Our target is EthD, a protein from Gammaproteobacteria associated with the degradation of ethyl tert-butyl ether. The site lies where a helix runs alongside a beta strand, with loops close by, and the binder is a nanobody.

Here is the target: MVYARTAFFQGTLTAPERQEFQDYMRAEVVPILQTFPGMQTLQLNFPEVIDPAGPQDLLLMMQHTYADQAAMDAALASERRTLSMHATNKILDKLAILVYHVNFQREALEPSLAK

And here is the starting nanobody: QVQLVESGGGLVQAGGSLRLSCAVSGRISRLNAMGWFRQAPGKEREFVATITWGGTITLYADSVKGRFTISRDTAKNMVFLQMNSLKIEDTALYYCAVTRWGDFSDLDSAEFYSYWGQGTQVTVSS

Computed backbone of the complex, before any changes:
Amino acid sequence: MVYARTAFFQGTLTAPERQEFQDYMRAEVVPILQTFPGMQTLQLNFPEVIDPAGPQDLLLMMQHTYADQAAMDAALASERRTLSMHATNKILDKLAILVYHVNFQREALEPSLAK
Amino acid sequence: QVQLVESGGGLVQAGGSLRLSCAVSGRISRLNAMGWFRQAPGKEREFVATITWGGTITLYADSVKGRFTISRDTAKNMVFLQMNSLKIEDTALYYCAVTRWGDFSDLDSAEFYSYWGQGTQVTVSS
Repeated sequence: MVYARTAFFQGTLTAPERQEFQDYMRAEVVPILQTFPGMQTLQLNFPEVIDPAGPQDLLLMMQHTYADQAAMDAALASERRTLSMHATNKILDKLAILVYHVNFQREALEPSLAK
Repeated sequence: QVQLVESGGGLVQAGGSLRLSCAVSGRISRLNAMGWFRQAPGKEREFVATITWGGTITLYADSVKGRFTISRDTAKNMVFLQMNSLKIEDTALYYCAVTRWGDFSDLDSAEFYSYWGQGTQVTVSS
């Protein structure tokens, strides 16, 4: 079963600060993440519209996937994960951004072809 | 910038109690958790306890479970460590620390905390 590790970044940023955050993540953090052992995919999801009931301070949902829990656990124990955490903390502290993680068991289902 | 100031350390006999306090100030928005760590001479800092910034989810080192209680006063931006049944091996410099990094499996490791106090000494005598 595919496992997905997802990071939710939250903070109240000005437009320039939001651009700084996005640029930093792409330039300094993503290249490290791309070196995680066993990672199958990596996605950065930047919110465009958040419903009034949703978290208005959501900045990014970042997800990476693994073939199984053992593969994910190995990646999270690697030196690459520690390096990415240290790089990420620099922007979190600079801009007062909170991150939390959710690990998902992933079901990938095919869409139905309507008739 | 976040500033942390610990207080409440001191000399206490084995079996006694102390309550440590940590006052948190500065840019405190979007903090995720606060923890207590301790360092004995010649040893690495070790995890003691952590509490979420919202106040009710806690994690303890096995060596202190049942004896120490972490709590938070959200109105005063303070975190407390109630230490009961103190042992000689609890002697250490106690640090409070905060993080914006939210991963439950990481909150017992000092490297995931960004801001640290200067520490308060706890000395347990026989």

Numbering runs sequentially along each chain, rather than by an antibody scheme. The target's helical face extends from R81 to L95, and the loop at A96 and I97 leads into the strand from L98 to H101. The nanobody meets this surface with CDR1 and CDR3. Every structure and outcome here is computed, with nothing measured in a lab. Mutations are always in the binder, and each design is built on, and compared with, the best so far, which I call the incumbent.

We begin in CDR3 with D106L, A110E and E111D. D106 forms a salt bridge with target R81, A110 has no lasting contact, and E111 grazes target T82, M85 and H86. There is reason to expect that these mutations make binding much weaker. The model cannot place the nanobody with confidence, so we have no new contacts to inspect and cannot single out a cause.

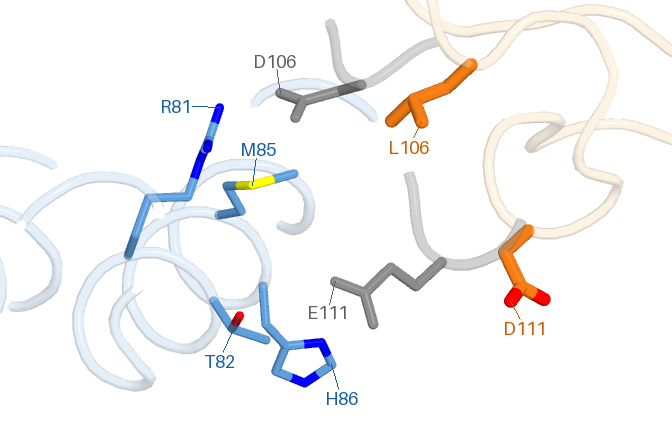
E111D and D106L near target R81, T82, M85 and H86, with old side chains gray, new ones orange and target residues blue. Here and below, any dashes link polar atoms that lie close in one sampled model; some don't hold up in repeat predictions, and the text doesn't count them.

Next come R30G, G102L and E111Y. R30, in CDR1, lies against target G11 and A96 through L98, hydrogen-bonds to T12 and pairs with D57. G102 makes backbone hydrogen bonds to target V99 and H101, while E111 skims the helix. For this set, predicted binding is far lower, again without a reliable pose. Stripping away the arginine could be costly, as could crowding the strand with leucine.

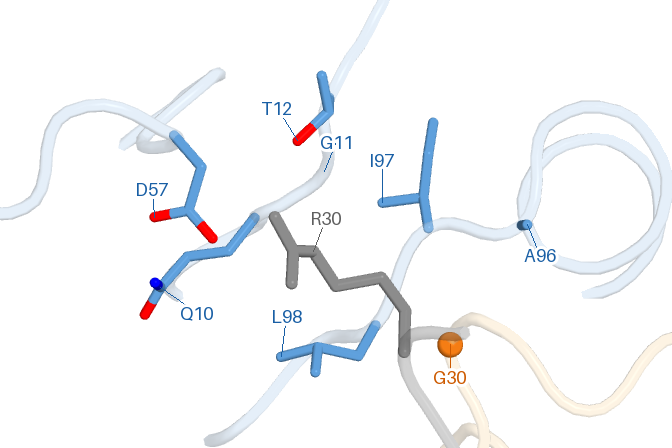
R30G beside target G11, T12, D57 and A96 through L98.

Now consider R100I, G102I and D106T, all in CDR3. R100 rests on target L92, A96 and I97, forms a salt bridge with D93 and bonds backbone to backbone with V99. G102 continues that strand pairing, and D106 holds target R81. In terms of predicted binding, this design is far inferior to the incumbent. No convincing complex emerges, perhaps because two salt bridges go just as a branched side chain replaces the glycine.

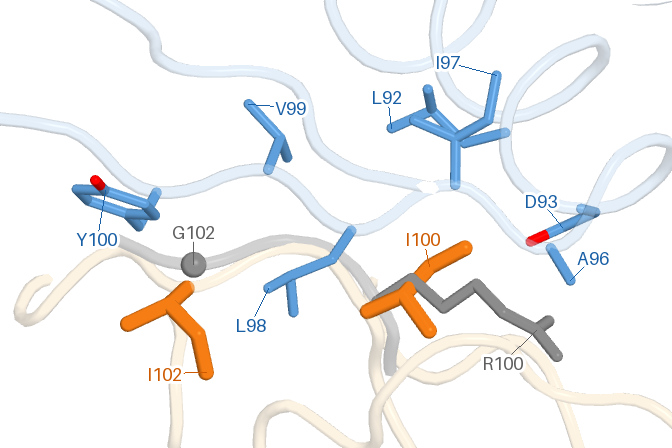
R100I and G102I along target L92, D93 and A96 through Y100.

Our next design combines N32Y, F104L and F112L. N32, in CDR1, touches target L98 and hydrogen-bonds to the V99 backbone. In CDR3, F104 has no stable contact and F112 leans on target R81 and M85. Once these are introduced, the nanobody is predicted to become a much tighter binder, and all three carry forward. Y32 lies on L98 without the hydrogen bond, L104 stays off the target, and L112 only brushes M85 and N89. A ring may cover the greasy L98 better, but the contacts hardly explain so large a gain.

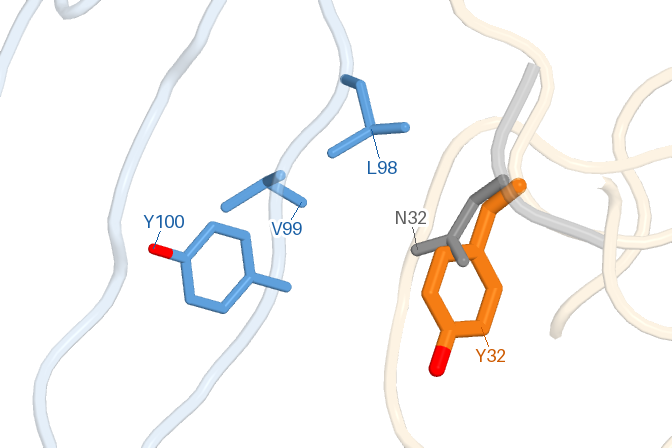
N32Y against target L98, V99 and Y100.

We turn to W101Y and D106L. W101 sits between the target's helix and strand, on M85, T88, V99 and H101, and D106 still pairs with R81. Put simply, the pair is expected to make the binder stick more tightly, and this becomes the incumbent. Y101 keeps the tryptophan's partners and adds N89 and L92, so the smaller ring may fit this groove better. L106 packs against R81, which now takes a hydrogen bond from binder S105. Notice that D106L was also in our first design, so it is tolerable in at least some company.

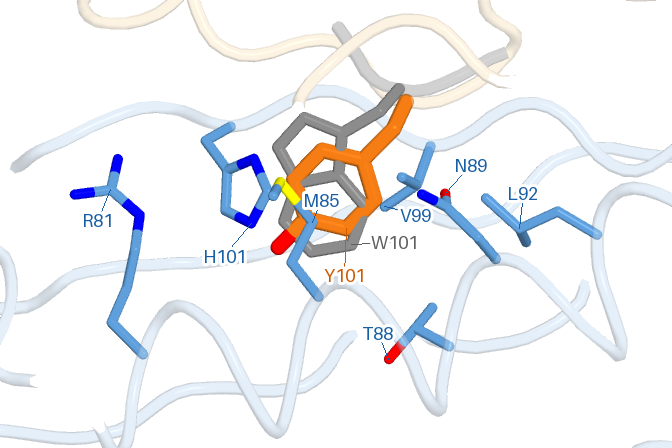
W101Y among target M85, T88, N89, L92, V99 and H101.

Then we have R27K, Y32S and L112M. R27, in CDR1, hydrogen-bonds to the backbone of target K94 and L95 and rests on L95 and A96. Y32 covers target L98, and L112 brushes the helix. Predicted binding after these mutations is about unchanged, so the incumbent stays. K27 keeps only A96, S32 scarcely reaches L98, and binder R100 and R30 lose their contacts with D93 and I97, respectively. M112, however, settles onto target M85, which may offset those losses.

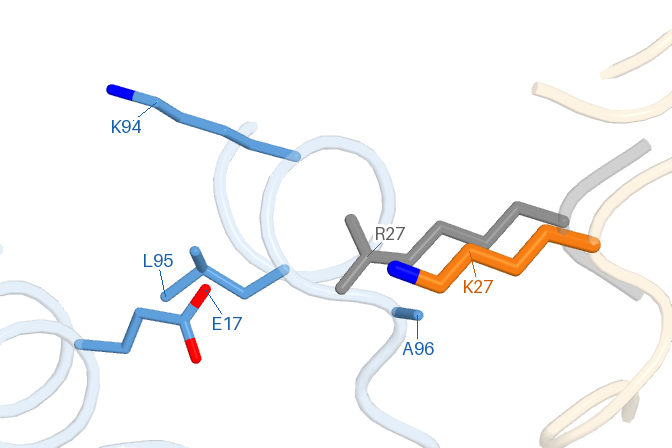
R27K near target K94, L95 and A96.

Take R30S with Y101F. R30 spans the target from G11, T12 and D57 to L98, and Y101 fills the groove. There is reason to expect weaker binding from this pair. F101 keeps all the tyrosine's partners. S30 finds the A96 backbone and touches I97 and L98, but gives up G11, T12 and D57. That shorter reach is the likelier cause, though the missing hydroxyl at 101 could contribute.

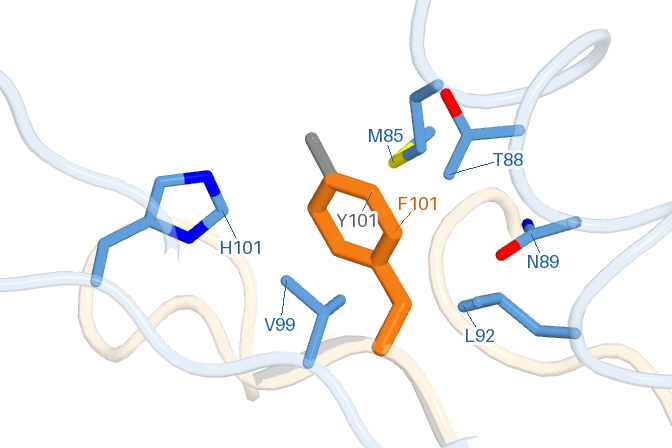
Y101F among target M85, T88, N89, L92, V99 and H101.

Now we look at Y32F, L106T and S114A. Y32 lies on target L98, L106 on R81, and S114, in CDR3, lightly touches N89 and D93. For these mutations, computed binding is much lower. F32 actually adds target Y100, but T106 hardly reaches R81 and A114 leaves the interface. Binder S105 loses its bond to R81, and R30 no longer packs on D57. A loosened grip on R81 plausibly accounts for part of the drop.

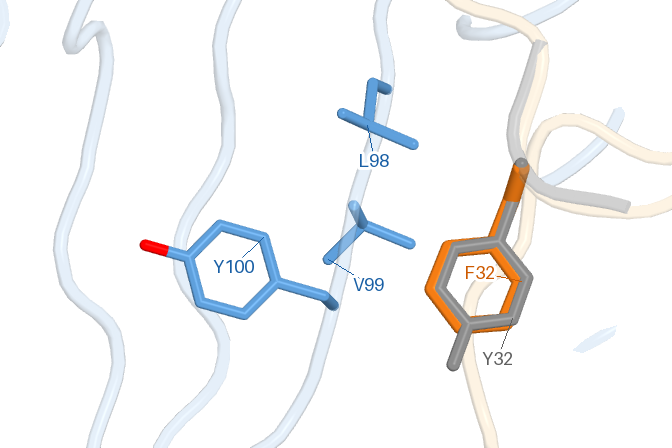
Y32F against target L98, V99 and Y100.

Next are S105I and L112F. S105 hydrogen-bonds to target R81, and L112 brushes M85 and N89. In predicted binding, this design is inferior to the incumbent. F112 regains its original packing on R81 and M85, while I105, having no hydroxyl, loses touch with the target. The lost bond may be the cost, or phenylalanine may suit 112 poorly despite its contacts.

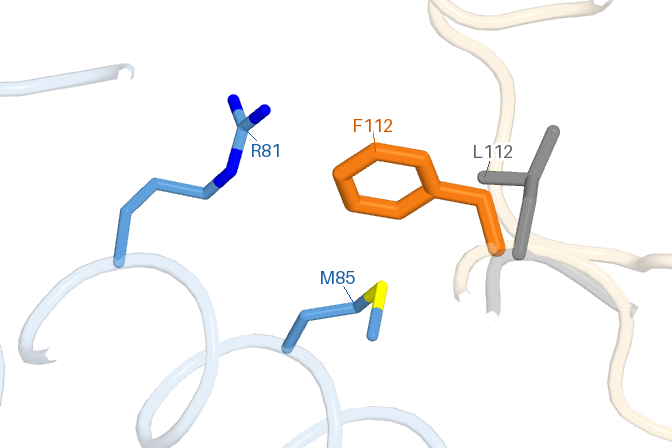
L112F beside target R81 and M85.

Consider R27S and L106K. R27 holds the target backbone at the end of the helix, and L106 rests on R81. Once these go in, the model expects a much weaker binder. S27 only grazes A96. K106 still packs on R81 but brings positive charge next to positive charge, and the S105 hydrogen bond disappears. Repulsion and the lost backbone bonds probably outweigh a new contact between binder E111 and target M85.

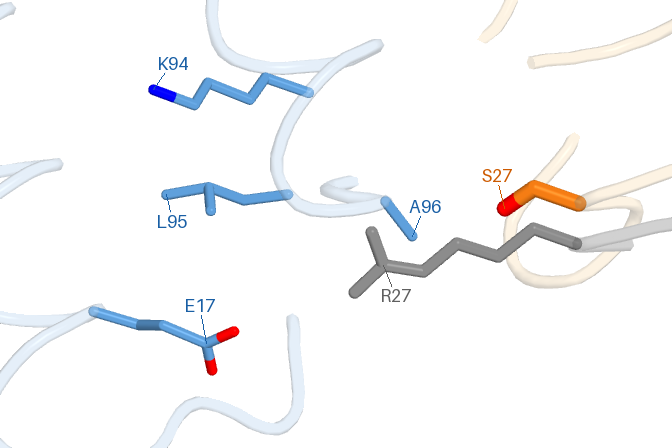
R27S near target K94, L95 and A96.

We move to R27N, R30P and G102R. The two arginines tie CDR1 to target K94 through L98, and G102 bonds to the strand at V99 and H101. Put simply, this binder is predicted to stick far less tightly, and it has no dependable pose. Every replacement of G102 has ended this way, which suggests little room there, although it never changes alone.

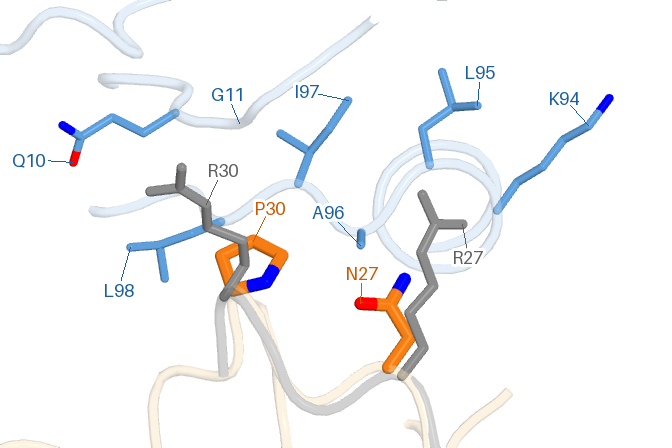
R30P and R27N, laid onto the earlier design's pose, near target Q10, G11 and K94 through L98.

Here are R30W and Y115F. R30 makes its broad contact, including the salt bridge to target D57, and Y115, in CDR3, rests on target D93. Modelled binding after this pair is essentially unchanged, and we keep the incumbent. F115 still rests on D93. W30 gives up the salt bridge, A96 and I97, but keeps G11, D57, L98 and the T12 hydrogen bond, and adds Q10. So reach may matter more than charge at position 30.

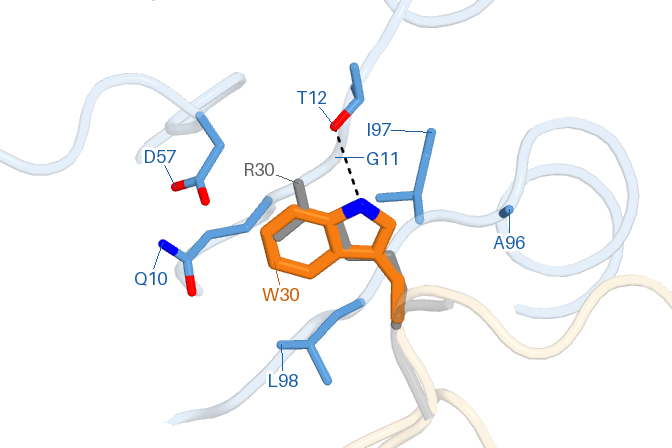
R30W among target Q10, G11, T12, D57 and L98.

Now take M34A and L112M. M34, in CDR1, has no persistent target contact, and L112 only brushes the helix. There is reason to expect that this pair makes binding stronger, and it gives us a new incumbent. A34 stays off the target, while M112 packs on M85, perhaps because a flexible, unbranched chain adapts well to that surface. M34A might act indirectly through loop shape, so we cannot divide the credit.

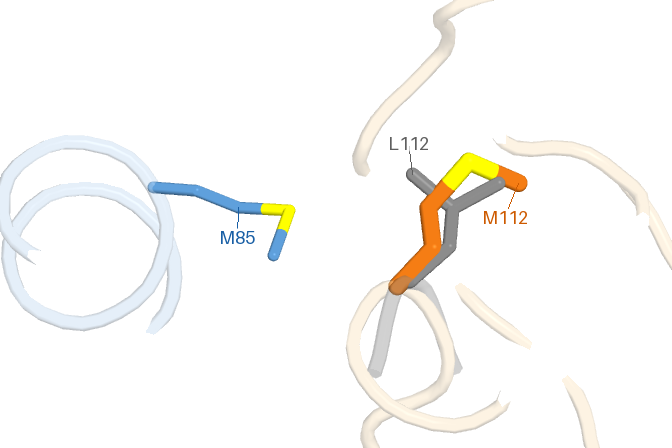
L112M beside target M85.

Next we have R100G, D103E and E111L. R100 engages target L92, D93, A96, I97 and V99. D103, also in CDR3, forms salt bridges with target R5 and R81, and E111 skims the helix. For this trio, predicted binding is far lower, and the model finds no trustworthy placement. Losing the arginine is a natural suspect, but the longer acid at 103 could misfit, and no design altering E111 has held a pose either.

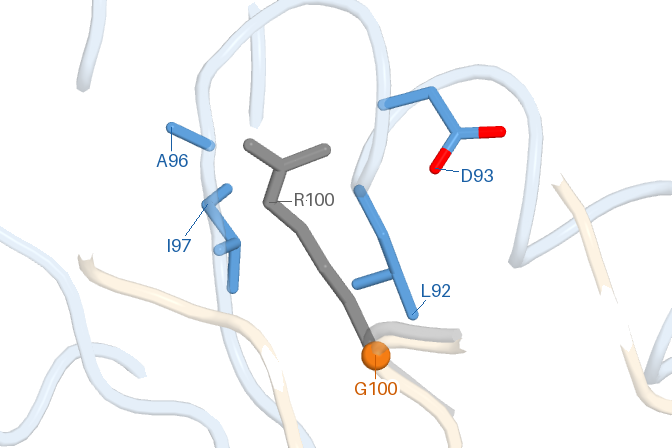
R100G, laid onto the earlier design's pose, near target L92, D93, A96 and I97.

Then come R27S and Y32N. R27 bonds to the backbone of target K94 and L95, and Y32 covers L98. In terms of expected binding, the design is inferior to the incumbent. S27 barely reaches A96, and N32 merely skims L98, V99 and Y100. Both contacts thin out, a plausible cause, although similar thinning was tolerated when R27K and Y32S came with L112M.

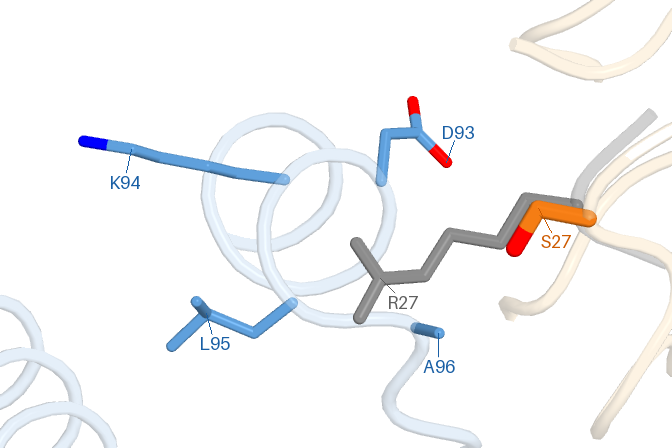
R27S near target D93, K94, L95 and A96.

The best design overall is therefore the one that brought in M34A and L112M. Relative to the start, it carries N32Y, M34A, W101Y, F104L, D106L and F112M, and it is predicted to bind far better, with a confidently modelled interface.

Its sequence is: QVQLVESGGGLVQAGGSLRLSCAVSGRISRLYAAGWFRQAPGKEREFVATITWGGTITLYADSVKGRFTISRDTAKNMVFLQMNSLKIEDTALYYCAVTRYGDLSLLDSAEMYSYWGQGTQVTVSS

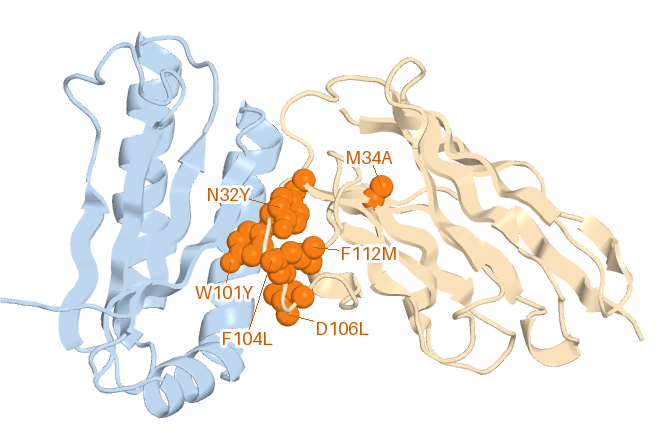
The whole final complex, with the target pale blue, the binder pale orange and side chains that differ from the start as orange spheres.

So what does this target want? Remembering that every mutation came with others, the predictions favor a CDR3 that pairs with the target strand. That means glycine at binder 102, arginine at 100 reaching target D93, and tyrosine at 101 between helix and strand. Around target R81, they favor aspartate at binder 103, a hydrogen-bonding serine at 105 and leucine at 106. Methionine at 112 suits target M85, while S114 and Y115 meet target D93.

In CDR1, they favor arginine at 27 for the end of the target helix, a large hydrogen-bonding side chain at 30 that reaches target T12 and D57, and tyrosine at 32 over target L98. They argue against bulk at binder 102, positive charge beside target R81, and short side chains at binder 27, 30 or 100, and they counsel caution in changing binder E111, however light its contacts look.